# Editing a minibinder against a bacterial N-acetyltransferase

The target is the [ribosomal protein bS18]-alanine N-acetyltransferase of Ignavigranum ruoffiae: MSEIKLLHLSSQDLSRRQRRQLAKLIEEGFAWSPALIITELASEQTQFIVIEKERKMIAYLSYRQIFDQADLIQIYVRPEWRKQGYGQRLIAALQRIDSIQVIYLEVRVSNRSAINLYQQSAFELRGSRLDYYQQPREDAFIMIWERR

The starting design is a 66-residue minibinder: MEVRKFPKKNGDIYITIRIPKPNGIPDRIFYKLDPKGELKLIARVKNGKIVEIKAKSFKELLKEFE

Computed backbone of the complex, before any changes:
């Protein structure tokens, strides 16, 4: 209890420290431009689930919800904290939101660790999209979790 | 592309279409299919923003998808 906190935060709830730390994690984990990062952190539609250890953000999940559907946008765990169940904890926290009945995501077909995490979290492969990602060009899997 | 249907007691079917994009922020299209089979666009969301809406408000529209 004292060391690790899991927090649900909207863009408006982010403190200056949390905003800075979250921007750094997004930059570490994804090839987003600084402008896109700033826009996402300011978006009223984006929600975050973060894991902090003593005020240091070590992992996050971003999502958007429209009525009963959620889109999992990003999930990232800092390298030194991986394989300790934090990814599963983030996904479980999203799945525990009672108003969410379905979660959609896309993932690079080469990202085996993420795919394994999603499958262990009861996501199912729905389909694939050819040449969906760029830099490098790569197919995506579309995966879905449905409540019950 | 993912499709969900929400039938109403009056015979209308409200339809959401999810169009995934690589940045993880999909587009969405909202249709109404009436009992006569006529399909009408009622809203369009692009890049997380409403770019077209044929209802009083998006909040009012979302009540039909509950």
């Amino acid at each position: 209890m004292s060391e690790i906190k899991l927090l649900h935060l909207s863009s408006q709830d982010l403190s200056r420290r949390q905003r800075r730390q979250l921007a750094k994690l997004i930059e570490e984990g994804f090839a987003w431009s600084p402008a896109l990062i700033i826009t996402e952190l300011a978006s009223e539609q984006t929600q975050f689930i973060v894991i902090e250890k003593e005020r240091k953000m070590i992992a996050y999940l971003s999502y958007r919800q429209i009525f009963d559907q959620a889109d999992l946008i990003q999930i990232y765990v800092r390298p030194e904290w991986r394989k300790q169940g934090y990814g599963q904890r983030l996904i479980a926290a999203l799945q525990r939101i009672d108003s969410i009945q379905v979660i959609y995501l896309e993932v690079r077909v080469s990202n085996r660790s993420a795919i394994n995490l999603y499958q262990q979290s009861a996501f199912e492969l729905r389909g694939s999209r050819l040449d969906y990602y760029q830099q490098p060009r790569e197919d995506a899997f579309i995966m879905i979790w449905e409540r019950r | 592309m993912e499709v969900r249907k929400f039938p109403k007691k009056n015979g209308d079917i409200y339809i959401t279409i999810r169009i995934p994009k690589p940045n993880g922020i999909p587009d969405r299209i909202f249709y109404k299919l009436d009992p006569k089979g006529e399909l009408k666009l009622i809203a369009r969301v692009k890049n997380g923003k409403i770019v077209e809406i044929k209802a009083k408000s998006f909040k009012e529209l979302l009540k039909e998808f509950e």

The site lies mostly on the target's strands and loops. It combines acidic side chains (Asp68, Asp71, Glu106) and polar Gln69 with hydrophobic and aromatic ones (Ile66, Phe67, Tyr104, Tyr132). From here on, target residues are labelled as such, and all others belong to the binder.

At the start, Arg4, Arg18 and Arg28 reach from three strands to pair with those acids. The loop carrying Pro20 lies against target Tyr132, and Phe65, on the helix, meets target Phe67. Nothing here is measured: every structure and every effect on binding is a model's prediction.

## Phenylalanine in place of Leu62

Modelled in complex with the target, the mutant with phenylalanine in place of Leu62 appears to bind more strongly than the starting design. The leucine, on the helix, only grazes target Ile66 and Phe67, whereas the larger ring rests against target Phe67 and probably fills the space better. Arg4 also gains contact with target Val102, while Pro22 leaves target Tyr133. The edit is kept.

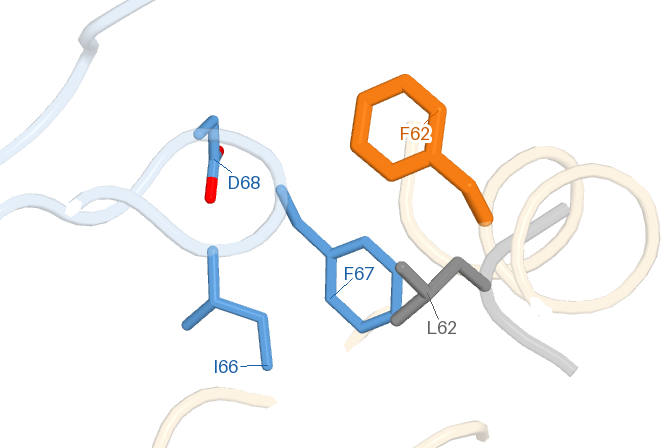
Phenylalanine (orange) in place of Leu62 (gray), with target Ile66, Phe67 and Asp68 in blue. Throughout, dashed lines are the polar contacts of just the one model drawn; the text goes by what most predictions agree on, which may be fewer bonds.

## Isoleucine in place of Arg4

With isoleucine in place of Arg4, the binder is predicted to fall far short of the best design so far. On the first strand, the arginine forms a salt bridge with target Asp68 and lies against target Gln69 and Val102. The mutant cannot be placed reliably on the target, plausibly because isoleucine has neither the charge nor the reach. Arg4 stays.

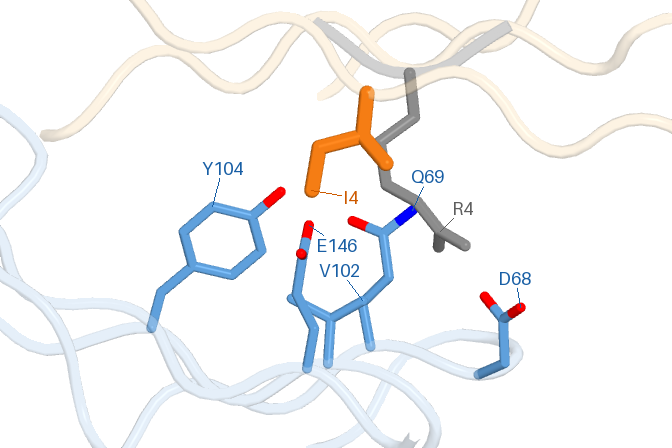
Isoleucine in place of Arg4, with target Asp68, Gln69, Val102 and Glu146.

## Glutamate in place of Pro22

For glutamate in place of Pro22, the result is a loss in predicted binding. Either loop residue touches target Tyr132, but in the mutant Pro20 loses that same partner, among other shifts across the interface. Proline's rigidity may help hold the loop in shape, and it is retained.

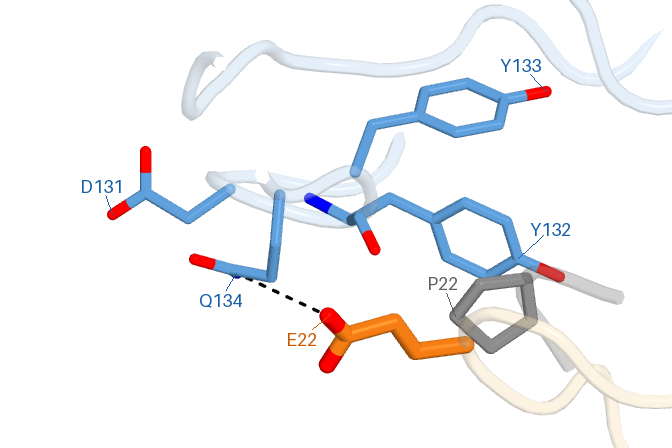
Glutamate in place of Pro22, with target Asp131, Tyr132, Tyr133 and Gln134.

## Proline in place of Leu61

The computed verdict on proline in place of Leu61 is unfavorable. This helix position trades contact with target Phe67 for target Asp68, and Arg4 moves its salt bridge from target Asp68 to target Glu146. Proline lacks the amide hydrogen that helices use for hydrogen bonding, so distortion may add to the cost of the lost packing. The edit is dropped.

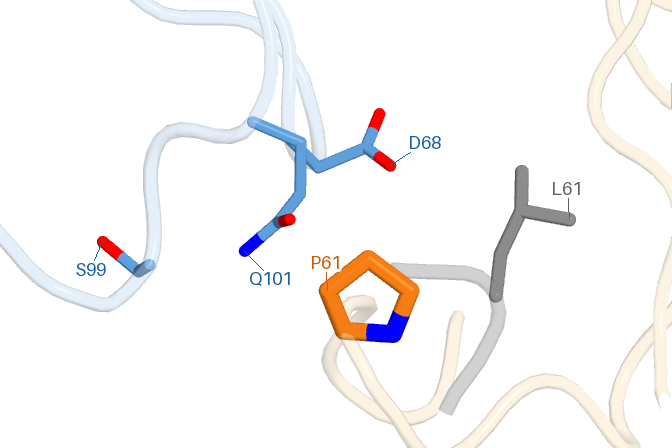
Proline in place of Leu61, with the old binder laid onto the new pose near target Asp68, Ser99 and Gln101.

## Arginine in place of Lys21

The modelled mutant with arginine in place of Lys21 seems to bind about as well as the best design so far. Both residues hydrogen-bond to target Tyr132 through the loop's backbone, which may be why the swap matters little. Ile25 picks up contact with target Ile73 to no clear benefit, and Lys21 remains.

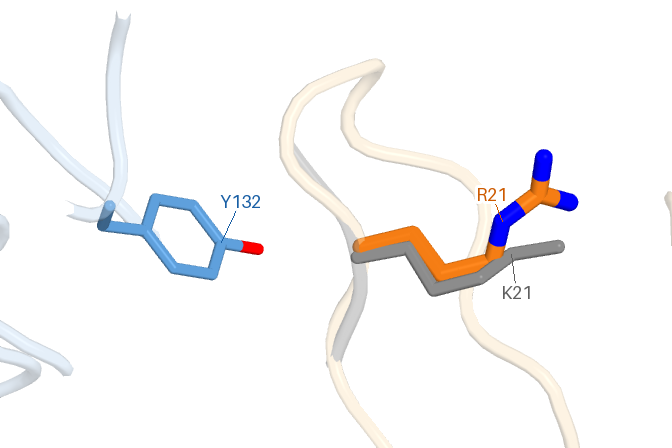
Arginine in place of Lys21, beside target Tyr132.

## Arginine in place of Glu2

Carrying arginine in place of Glu2, the binder is expected to bind much more weakly. The glutamate, on the first strand, lies against target Tyr104, and the mutant has no dependable modelled position. A longer, positive side chain may be unwelcome near target Arg126, though the contacts do not establish this. Glu2 stays.

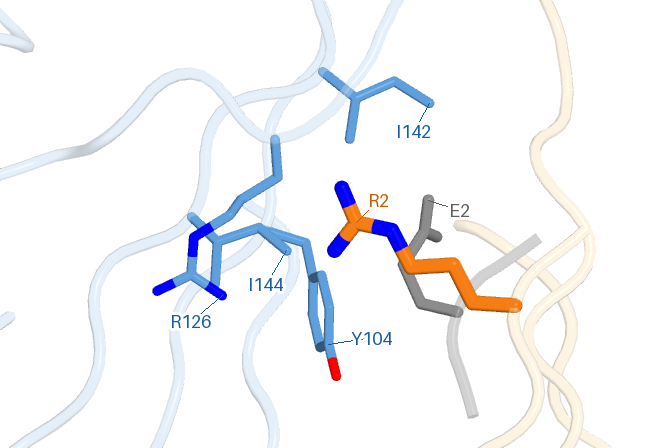
Arginine in place of Glu2, laid onto the earlier design's pose beside target Tyr104, Arg126 and Ile142.

## Threonine in place of Glu2, glutamate in place of Asn23

Threonine in place of Glu2, together with glutamate in place of Asn23, brings a large loss in predicted binding. Beforehand, Glu2 rests on target Tyr104, while Asn23, in the loop, only brushes target Trp32 and Ile73. Afterwards the complex is too uncertain to read. Neither edit can be blamed alone, and both are discarded.

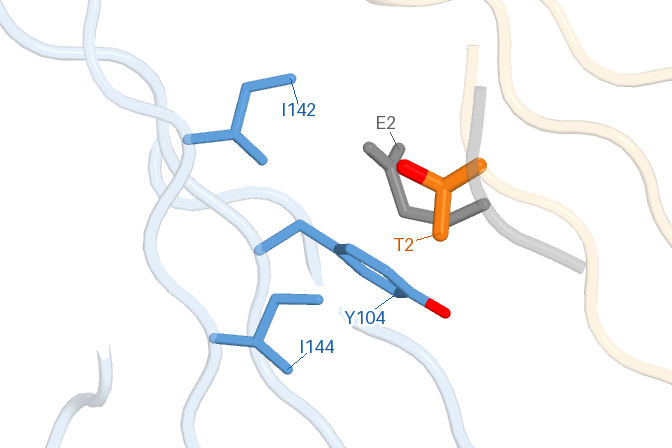
Threonine in place of Glu2, with target Tyr104, Ile142 and Ile144.

## Tyrosine in place of Phe6

The prediction for tyrosine in place of Phe6 is favorable. By this stage the phenylalanine, on the first strand, scarcely reaches target Asp68. Tyrosine packs against target Phe67 and Asp68 and hydrogen-bonds to target Asp68 and Gln69. Its added hydroxyl seems to suit a spot where aromatic and polar groups meet.

Meanwhile, Arg4 exchanges target Asp68 for target Glu146 as its salt-bridge partner, and Arg28 loses contact with target Ile66. Tyr6 joins Phe62 in the best design so far.

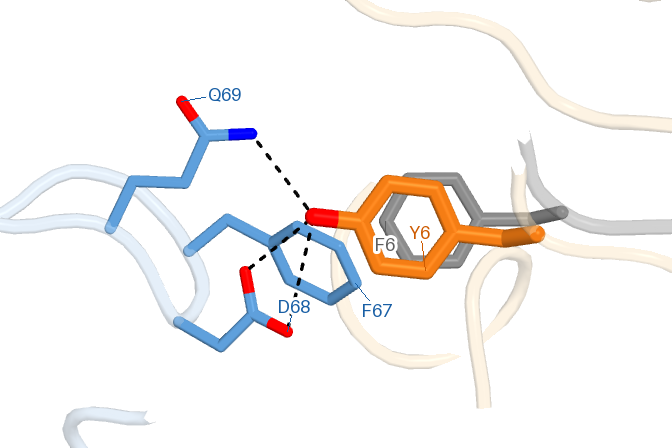
Tyrosine in place of Phe6, with target Phe67, Asp68 and Gln69.

## Aspartate in place of Glu2

In the model, the mutant with aspartate in place of Glu2 looks a much weaker binder. Glu2 now touches target Tyr104 and Ile142, despite the like charge of target Glu106 nearby. Aspartate keeps the charge but is one methylene shorter, and no convincing complex emerges. Charge alone therefore seems insufficient, and glutamate's length may matter too. The edit is dropped.

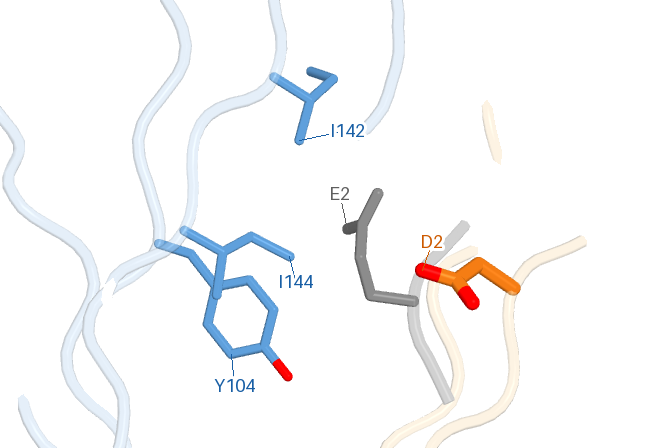
Aspartate in place of Glu2, with target Tyr104, Ile142 and Ile144.

## Asparagine in place of Arg18

With asparagine in place of Arg18, predicted binding lags far behind that of the best design so far. From the second strand, the arginine forms salt bridges with target Asp71 and Glu106 and leans on target Tyr104. A short, neutral amide presumably cannot span those acids, and the mutant's placement is unresolved. Arg18 is retained.

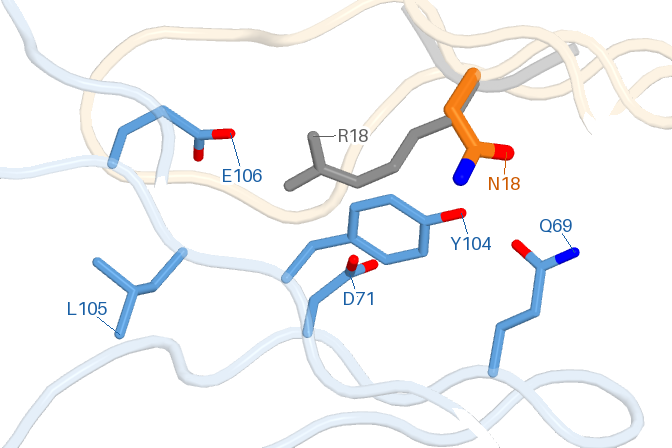
Asparagine in place of Arg18, laid onto the earlier design's pose beside target Asp71, Tyr104 and Glu106.

## Tryptophan in place of Val45, isoleucine in place of Phe58

Combining tryptophan in place of Val45 with isoleucine in place of Phe58 gives a gain in predicted binding. Both old residues only skim target Ile66. Trp45, on the fourth strand, now packs against it, as Arg28 does once more, while Ile58, on the helix, has no consistent target contact. The broad indole may cover this hydrophobic spot better, but neither edit is tested alone, so the credit belongs to the pair. Both are carried forward.

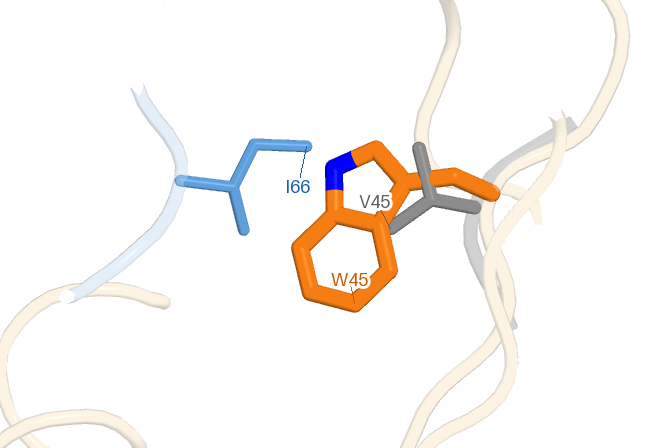
Tryptophan in place of Val45, beside target Ile66.

## Aspartate in place of Pro20

Aspartate in place of Pro20 is computed to be strongly detrimental. The loop proline nestles against target Glu106, Tyr132 and Ile142, whereas aspartate makes only glancing contact with target Arg129 and Tyr132. Lost packing is a likely cause, perhaps along with repulsion from target Glu106. A new contact between Phe30 and target Phe67 does not compensate, and Pro20 stays.

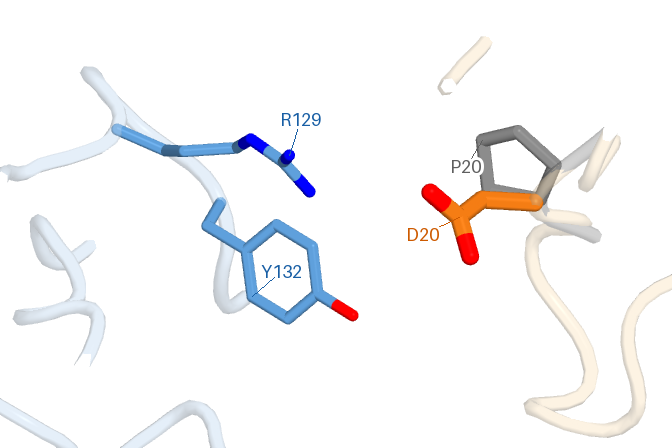
Aspartate in place of Pro20, with the old binder laid onto the new pose near target Arg129 and Tyr132.

## Tryptophan in place of Tyr6, isoleucine in place of Asn23

Modelled with tryptophan in place of Tyr6 and isoleucine in place of Asn23, the design appears to bind far more weakly. Its position on the target becomes uncertain. Tryptophan is bulkier than tyrosine and has no hydroxyl, so it may forfeit the hydrogen bonds to target Asp68 and Gln69. Asn23 hardly touches target Ile73, but replacing it could disturb the loop. The effects cannot be separated, and neither edit is kept.

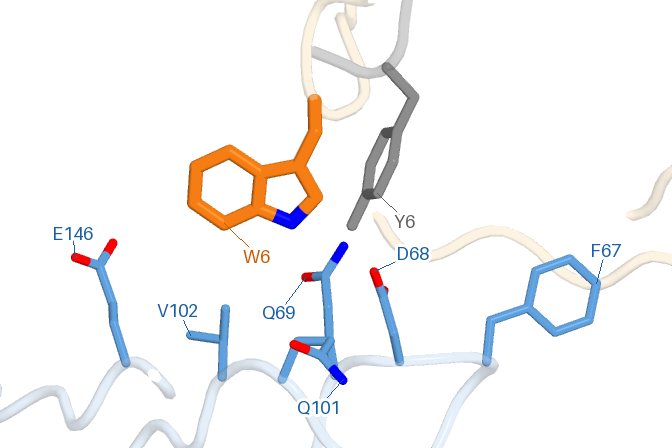
Tryptophan in place of Tyr6, with target Phe67, Asp68, Gln69 and their neighbors.

## Methionine in place of Pro20

The binder carrying methionine in place of Pro20 is predicted to underperform the best design so far by a wide margin. Proline's fit against target Glu106, Tyr132 and Ile142 gives way to a complex the model cannot settle. Since hydrophobic and acidic replacements both fare badly, the compact ring and its constrained backbone are probably what count. Pro20 remains.

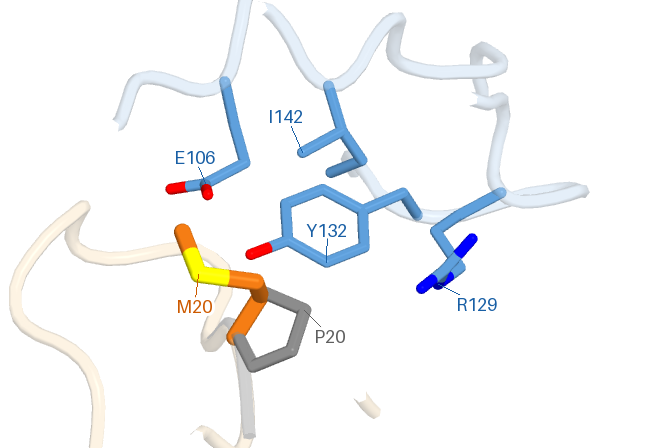
Methionine in place of Pro20, laid onto the earlier design's pose beside target Glu106, Arg129, Tyr132 and Ile142.

## Isoleucine in place of Tyr6

For isoleucine in place of Tyr6, the result is a steep drop in predicted binding. Isoleucine merely brushes target Asp68, giving up tyrosine's hydrogen bonds and its packing against target Phe67. Phe30 gains contact with that ring, but Arg4 loses its salt bridge to target Glu146. This supports the idea that position 6 benefits from both reach and a hydroxyl. Tyr6 stays.

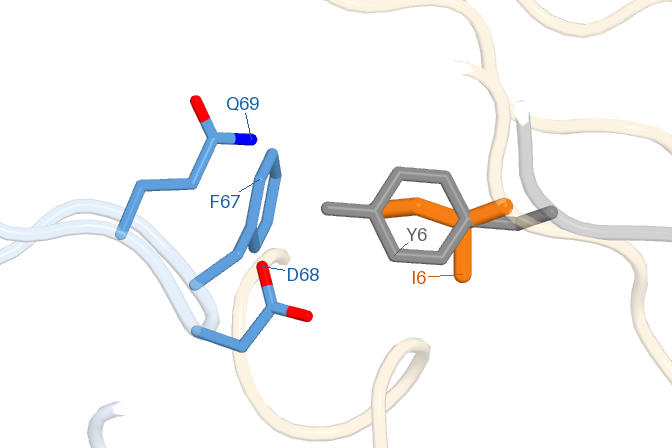
Isoleucine in place of Tyr6, with target Phe67, Asp68 and Gln69.

## Glutamate in place of Pro26

The computed verdict on glutamate in place of Pro26 is highly unfavorable. This loop proline sits against target Asp71, and the mutant yields no trustworthy pose. The edit would put one acid beside another while loosening the backbone, and either could explain the loss. It is discarded.

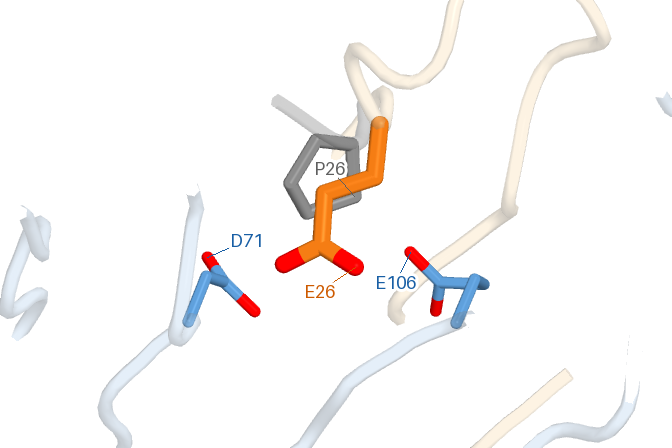
Glutamate in place of Pro26, laid onto the earlier design's pose beside target Asp71 and Glu106.

## Methionine in place of Phe65

In the modelled complex, the mutant with methionine in place of Phe65 seems a stronger binder. Both helix residues pack against target Phe67, so the contacts do not explain the gain, although a flexible side chain might settle more easily around that ring. The edit is kept.

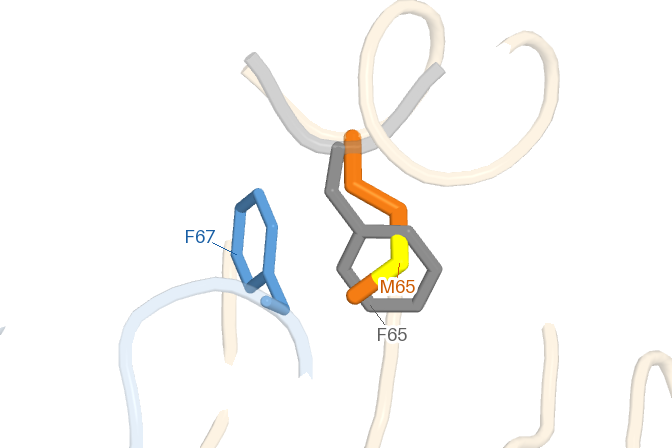
Methionine in place of Phe65, beside target Phe67.

## What this target wants from a binder

The best design overall carries Tyr6, Trp45, Ile58, Phe62 and Met65. It is predicted to bind far better than the starting design, and its interface is modelled with confidence.

Its sequence is: MEVRKYPKKNGDIYITIRIPKPNGIPDRIFYKLDPKGELKLIARWKNGKIVEIKAKSIKELFKEME

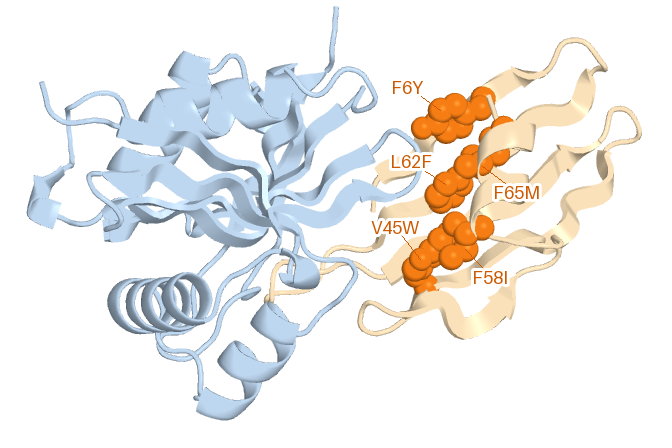
The whole final complex, with the target pale blue, the binder pale orange and the side chains that differ from the start as orange spheres.

The predictions favor long, positive side chains facing the target's acids: Arg18 at target Asp71 and Glu106, and Arg4 at target Glu146 or Asp68. Arg28 also pairs with target Asp71, though no mutant tests it. Among the residues tried, glutamate does best at position 2, against target Tyr104, and tyrosine at position 6, where it combines packing with hydrogen bonds to target Asp68 and Gln69.

Around target Ile66 and Phe67, the predictions favor hydrophobic cover from Phe62, Met65 and Trp45, the last tested only alongside Ile58. In the loop they favor prolines at positions 20, 22 and 26, while position 21 accepts lysine or arginine. The changes they disfavor are acids in place of those prolines, methionine at position 20, proline at helix position 61, short neutral residues for Arg4 or Arg18, and even the conservative shortening of Glu2 to aspartate.